# Refining a minibinder against an Aurantimonas aggregata peptidase

The starting design was a 64-residue helical minibinder that lay against a peptidase from Aurantimonas aggregata, touching it mainly with its second and third helices. All structures here were computed, and every verdict on binding is a prediction drawn from a modeled interface, not a measurement.

Target sequence: MVGADPDRVVATARSWRGTPYHDHASLKGVGCDCLGLARGIWREVVGPEPFPIPPYSRDWGETGPREVLAEGVRRMMPEITASEAGPGALVLFRMKPRAITKHVGILTGNDTFLHAYERLGVVEEPLAHAWRRRIAFAFLFPQR

Starting binder sequence: MSIKSLLKKAKELIKKIPNEKHKKRFEEAAKSFDKKAKKQGFSKEQKKEYLKSLISIAEEKIKQ

On binder helix 3, Y50, S53 and L54 rested on target L27, while L54 and I57 covered target V30. Target H22 lay against binder I57 and formed a hydrogen bond with binder E60. Binder E49 made a salt bridge to target R39.

On helix 2, binder F26 also touched target V30, and binder R25 donated a hydrogen bond to the backbone of target G29. Binder Q40 and the loop residue F42 leaned on target R43, with Q40 adding a hydrogen bond.

Each mutant was made from the running best and compared with it. All changes refer to binder positions.

## 1. F26→W + G41→Y

Predicted affinity fell sharply, and the mutant had no reliable placement on the target. Binder F26 had rested on target V30, while G41, in a loop, had only grazed target P48. Tryptophan may have been too bulky, or the loop may have needed glycine's flexibility. The pair did not distinguish these possibilities.

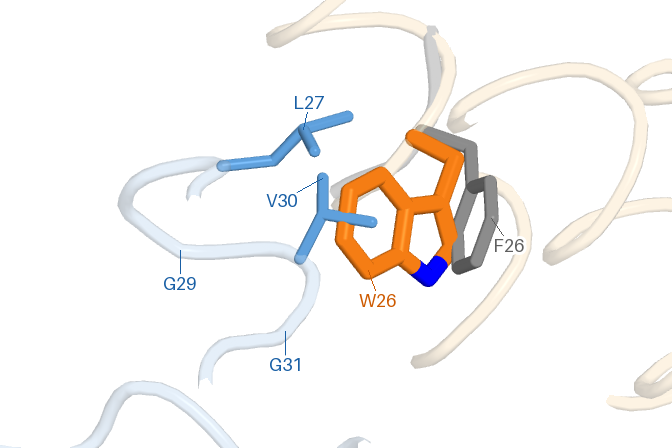
Binder F26→W overlaid on the earlier pose near target L27, G29, V30 and G31, with the old side chain gray, the new one orange and target residues blue, as in all close-ups. Dashes in these pictures mark polar contacts in a single prediction; the text counts only contacts that most of the models share.

## 2. K61→R

This change was predicted to boost binding. The lysine on binder helix 3 had made no lasting contact, whereas arginine formed a hydrogen bond to the backbone of target V30. Binder R25 also gained a hydrogen bond to the backbone of target G18 and settled against G29.

Both side chains are positive, so the benefit probably came from arginine's reach and its flat guanidinium group, which is well suited to exposed backbone carbonyls. The mutant became the running best.

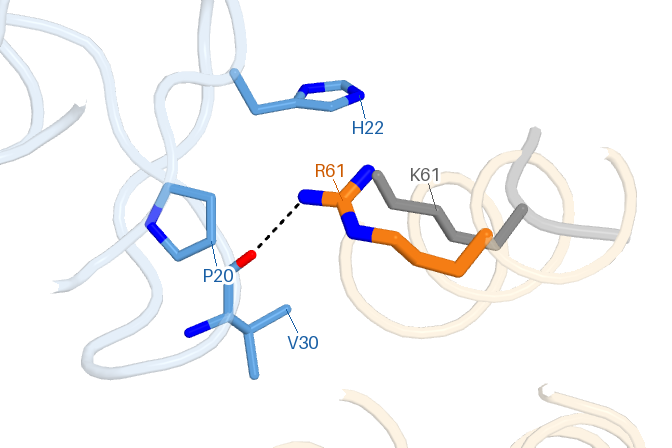
Binder K61→R beside target P20, H22 and V30.

## 3. Q40→Y + F42→Y

Predicted affinity decreased. At the end of binder helix 2, Y40 lay against target R43 and E44 but lacked glutamine's hydrogen bond to R43. In the adjoining loop, Y42 only brushed the arginine on which phenylalanine had rested. The new ring contact apparently did not repay these losses.

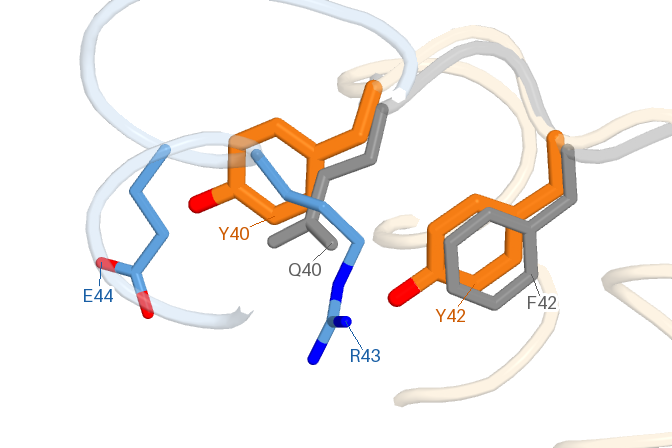
Binder Q40→Y + F42→Y beside target R43 and E44.

## 4. Q40→L + Y50→L

The model judged this mutant less likely to bind. Binder L40 touched target E44 but gave up glutamine's hold on R43. On helix 3, L50 stayed on target L27 and also reached R43, while binder S53 lost L27. Binder Q46 gained contact with target P48, and binder E49 came close to the target's own E49. That meeting of negative charges and the lost hydrogen bond were both plausible costs.

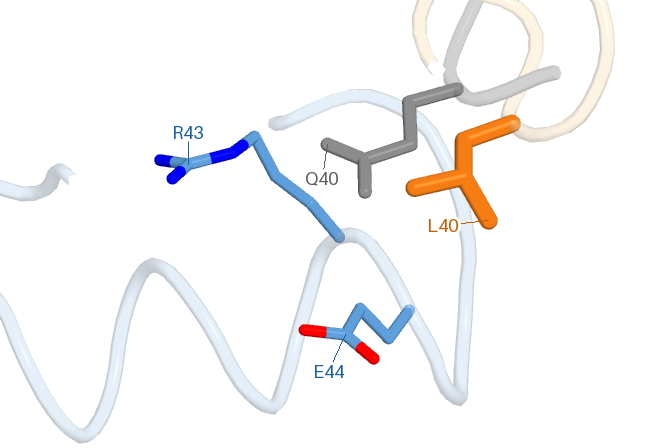
Binder Q40→L beside target R43 and E44.

## 5. S32→A

The change was predicted to be severely damaging. Neither serine nor alanine at this helix 2 position made a steady contact with the target, and alanine is normally comfortable in a helix. The contacts did not explain the result.

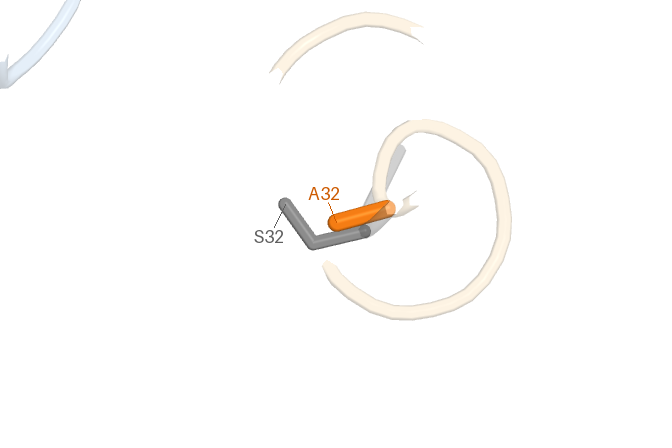
Binder S32→A, with no target residue near enough to be drawn.

## 6. L54→F + I57→A

Predicted affinity dropped steeply, leaving no dependable pose. Binder L54 and I57, about one turn apart on helix 3, had together covered target L27, V30 and H22. Enlarging one and trimming the other roughly conserved their combined volume but redistributed it. A rigid ring probably could not fill the space that isoleucine vacated.

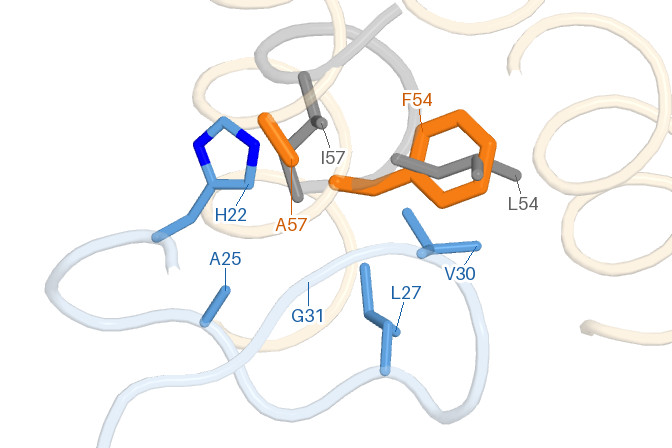
Binder L54→F + I57→A near target H22, A25, L27, V30 and G31.

## 7. L54→I + E60→V

These changes were predicted to diminish binding. Binder I54 barely reached target L27 and no longer covered V30. Binder V60 only skimmed target H22, which glutamate had both touched and hydrogen-bonded. The salt bridge from binder E49 to target R39 also disappeared.

Isoleucine is leucine's isomer but branches nearer the backbone, so shape may have mattered at position 54. Valine's inability to form a side-chain hydrogen bond could equally have accounted for the decline.

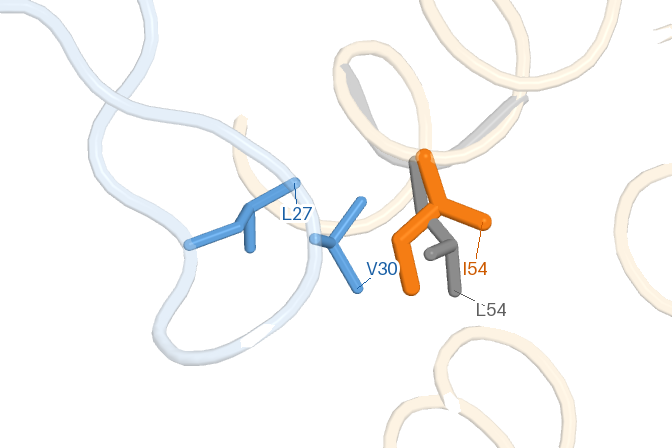
Binder L54→I beside target L27 and V30.

## 8. R25→L + R61→K

The mutant was far less likely to bind, by the model, and found no convincing pose. Binder R25 and R61 had hydrogen-bonded to the target backbone at G18 and V30, respectively. Leucine's side chain cannot donate such a bond, and lysine had made no steady contact at position 61. Because the starting design had held a pose with K61, the additional loss of R25 was probably important.

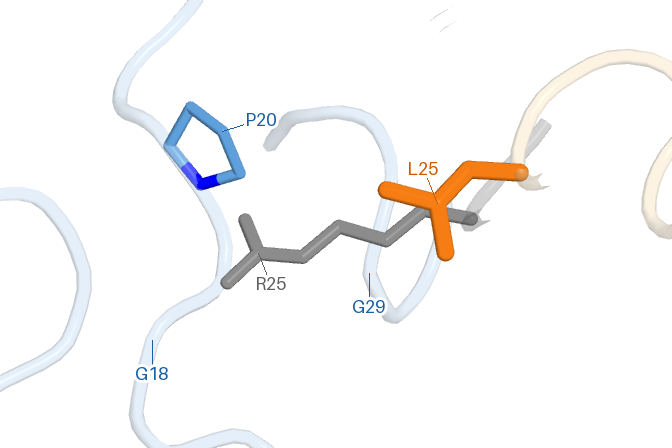
Binder R25→L near target G18, P20 and G29.

## 9. R25→S + Q40→R

A large decrease in affinity was predicted, with no trustworthy placement. Serine was probably too short to reach the backbone of target G18 as binder R25 had done. At binder position 40, a positive arginine replaced the neutral hydrogen-bond partner of target R43, inviting repulsion. Either change could have been responsible.

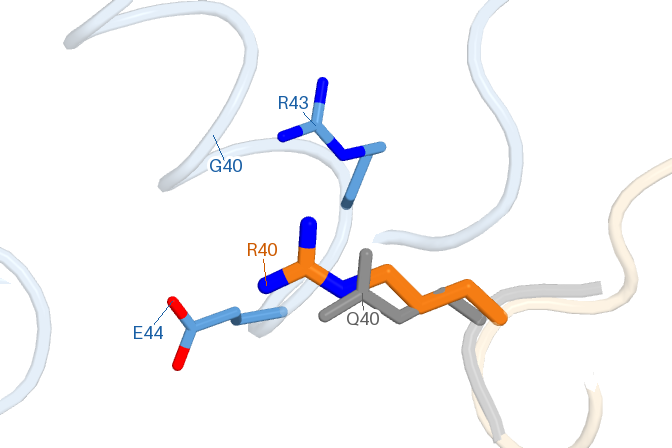
Binder Q40→R overlaid on the earlier pose near target G40, R43 and E44.

## 10. Q40→F

Predicted affinity fell by a wide margin. Binder F40 lay against target R43 and E44, but glutamine's hydrogen bond to R43 was gone. An aromatic ring can sit well on the flat or aliphatic parts of charged side chains. In this design, that contact seemingly could not replace the polar one.

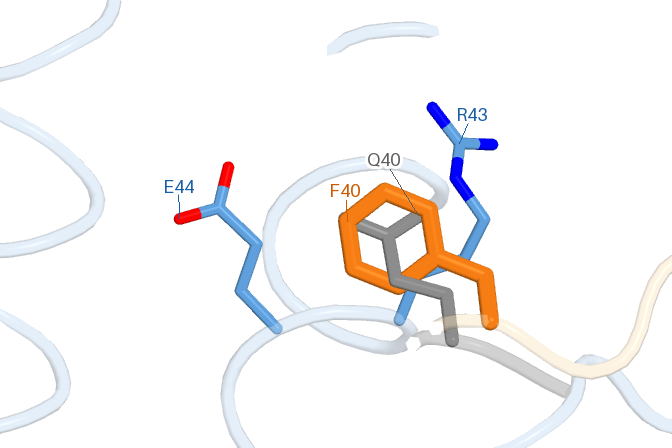
Binder Q40→F beside target R43 and E44.

## 11. L54→F + I57→E

This pair was predicted to diminish binding greatly, and no credible pose emerged. Glutamate brought a charge where binder I57 had covered target V30 and H22, and burying a charge against valine is usually costly. Phenylalanine again replaced the leucine on target L27 and V30. Since mutant 6 shared that change, the ring itself remained a suspect.

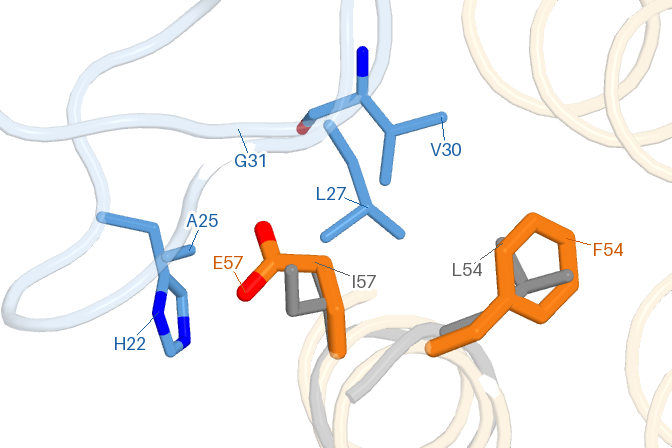
Binder L54→F + I57→E overlaid on the earlier pose near target H22, A25, L27, V30 and G31.

## 12. A29→S + E49→D

The model predicted a steep fall in affinity and could not place the binder with confidence. Binder A29, on helix 2, had lightly touched target V30, so serine put a hydroxyl beside a nonpolar surface. Aspartate kept the charge of binder E49 but was one methylene shorter, perhaps too short to bridge to target R39.

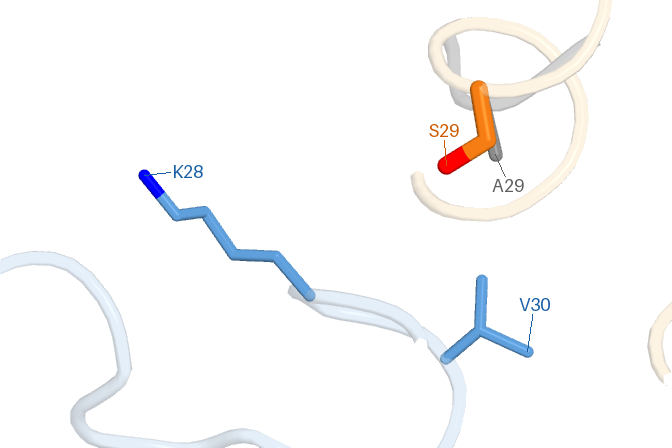
Binder A29→S overlaid on the earlier pose near target K28 and V30.

## 13. F42→L + L54→G

These changes were predicted to be highly damaging, and the pose became uncertain. Leucine replaced the binder loop's ring on target R43, while glycine removed the side chain covering target L27 and V30. Glycine also tends to destabilize helices, so helix 3 may have lost both contact and rigidity.

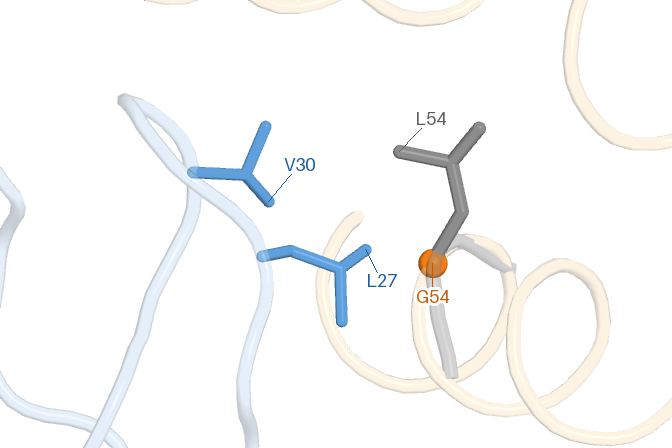
Binder L54→G overlaid on the earlier pose near target L27 and V30.

## 14. Q46→M

The change was predicted to be tolerated, with binding about the same. Binder Q46, early in helix 3, had only grazed target E49, and methionine rested on target R43 instead. An added contact evidently need not bring a net gain. The running best still carried K61→R alone.

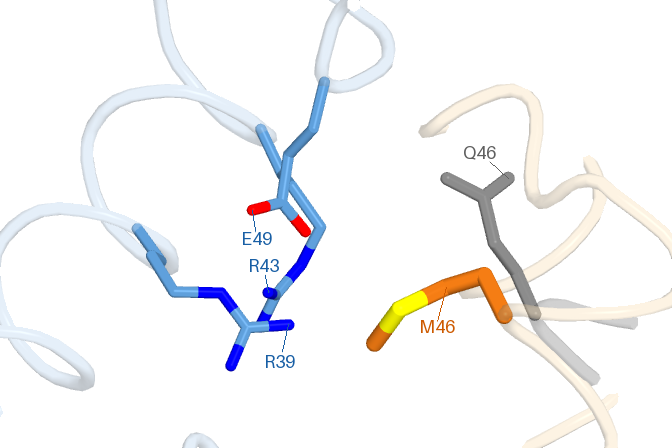
Binder Q46→M near target R39, R43 and E49.

## 15. Y50→E + L54→E

Predicted affinity decreased greatly, and the binder moved to a different pose. Binder Y50 and L54 had shielded target L27, with L54 also covering V30. In the new arrangement, binder E50 formed a salt bridge with target K96 and E54 just brushed target Y117. The carboxylates were presumably unwelcome on the nonpolar patch, and the new salt bridge did not compensate.

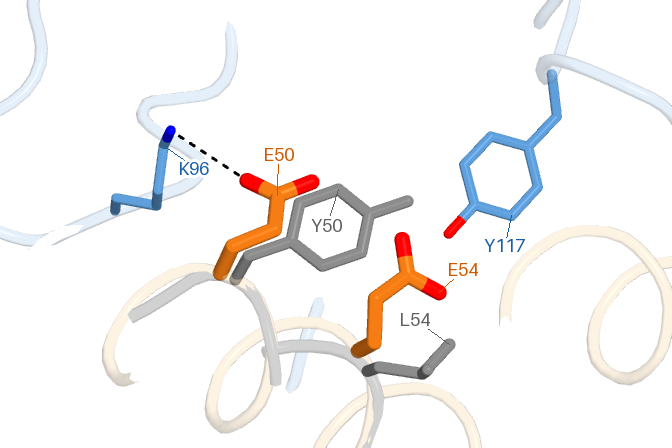
Binder Y50→E + L54→E near target K96 and Y117, with the old binder overlaid on the new pose.

## 16. K36→W + E60→P

By the model, binding became much less likely, with no well-defined pose. Binder K36, on helix 2, had made only glancing contact with target K28. Proline removed the side chain with which binder E60 hydrogen-bonded to target H22, and it could also have distorted helix 3. That made it the likelier cause, although a clash from tryptophan was not excluded.

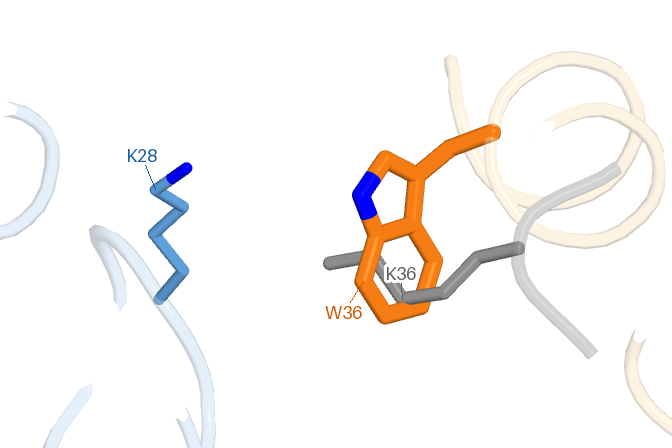
Binder K36→W near target K28.

## 17. F26→M + Q46→R

Predicted affinity rose. Binder M26 preserved the contact with target V30 using a more flexible side chain. Binder R46, in place of a glutamine that had scarcely touched target E49, formed a hydrogen bond to the backbone of target S26, despite lying near the positive target residues R39 and R43.

Elsewhere, binder S56 gained a hydrogen bond to target H22, and binder E49 drew close to target E49. Binder R25 no longer rested on target G29, nor Q40 and F42 on target R43, though Q40 kept its hydrogen bond. The new polar contacts may have outweighed these costs, but neither change could be credited separately. Both entered the running best.

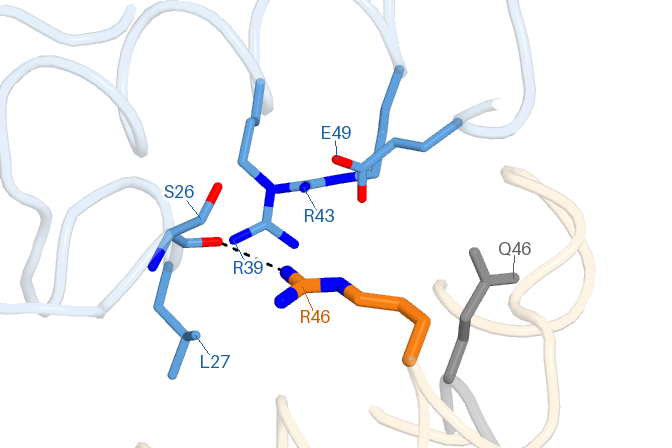
Binder Q46→R among target S26, L27, R39, R43 and E49.

## 18. M26→F + E49→A

A sharp fall in affinity was predicted. Restored binder F26 touched target V30, as methionine had, but A49 made no steady contact. Alanine removed the close approach to the like-charged target E49, along with the salt bridge to target R39.

Binder R46 left the backbone of target S26 for a salt bridge with target E49. Binder S56 lost its hydrogen bond to target H22, while L54 regained contact with V30. Binder E49 may thus have helped position R46, although the reversion at 26 could also have contributed.

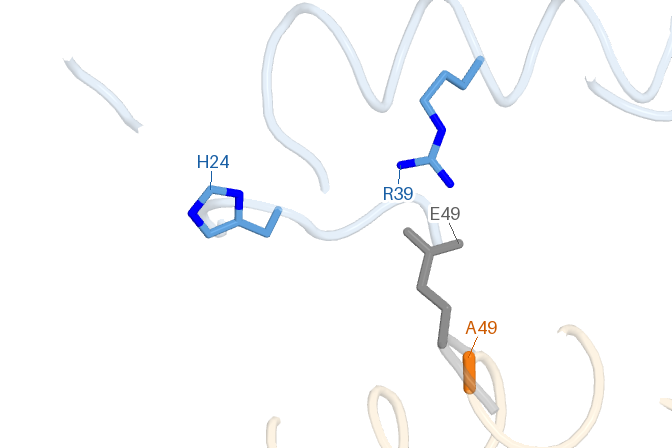
Binder E49→A near target H24 and R39.

## 19. I17→V + Q40→F

The pair was predicted to be advantageous. Binder position 17, in a loop, had no steady target contact with either side chain. Binder F40 traded glutamine's hydrogen bond to target R43 for contact with R43 and E44.

The same trade had fared badly in mutant 10. Here, however, M26 and R46 were present, and Q40 and F42 had already stopped resting on R43, so the ring may have covered a newly available surface. An indirect effect of V17 was also possible. Both changes were kept.

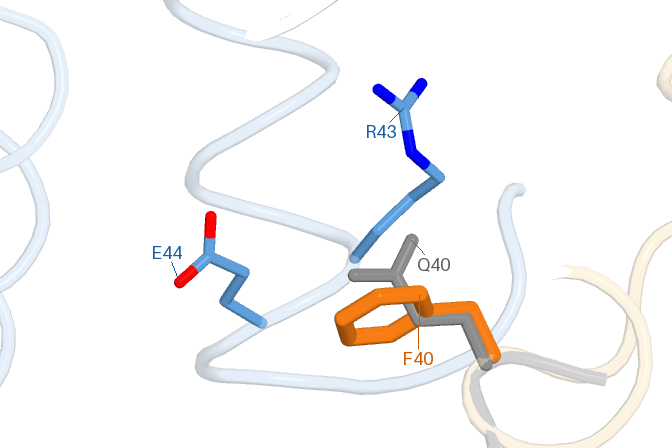
Binder Q40→F alongside target R43 and E44.

## What the predictions favor for this target

Mutant 19 was the best design overall, with a confidently modeled interface and a predicted affinity far above that of the start. It carried I17→V + F26→M + Q40→F + Q46→R + K61→R.

Final binder sequence: MSIKSLLKKAKELIKKVPNEKHKKRMEEAAKSFDKKAKKFGFSKERKKEYLKSLISIAEERIKQ

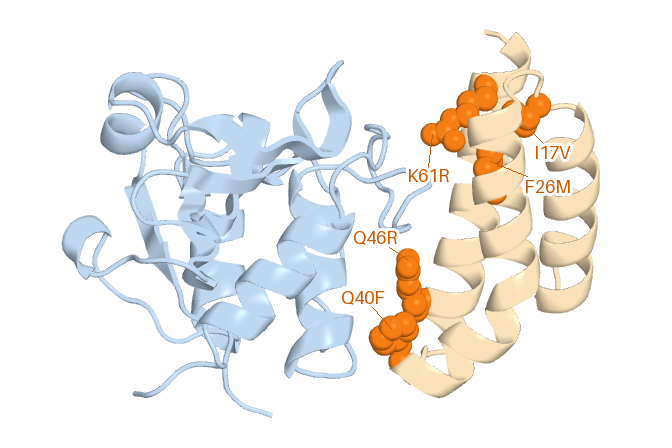
The final complex, with the target pale blue, the binder pale orange and the side chains that differ from the start shown as orange spheres.

The predictions favored nonpolar cover for target L27 and V30. In the final design, binder Y50, S53 and L54 lay on L27, while M26 and I57 lay on V30. Every mutant that replaced L54 or I57 lost predicted affinity, although each carried two changes.

Around that patch, the model favored long hydrogen-bond donors that could reach the target's loop backbone. Binder R25 reached G18 and G29, R46 reached S26, and R61 reached V30 while resting on P20. Only the benefit of R61 was shown by a single change.

Two polar contacts were worth preserving in the model: binder E49 with target R39, and binder E60, joined by S56, with target H22. Phenylalanine at binder position 40 suited target R43 and E44 only in the later sequence context.

The predictions argued against placing charge on the nonpolar patch, shortening the polar anchors, and introducing glycine or proline into helix 3. They also urged caution with mild-looking changes away from the interface, since binder S32→A was heavily penalized without touching the target.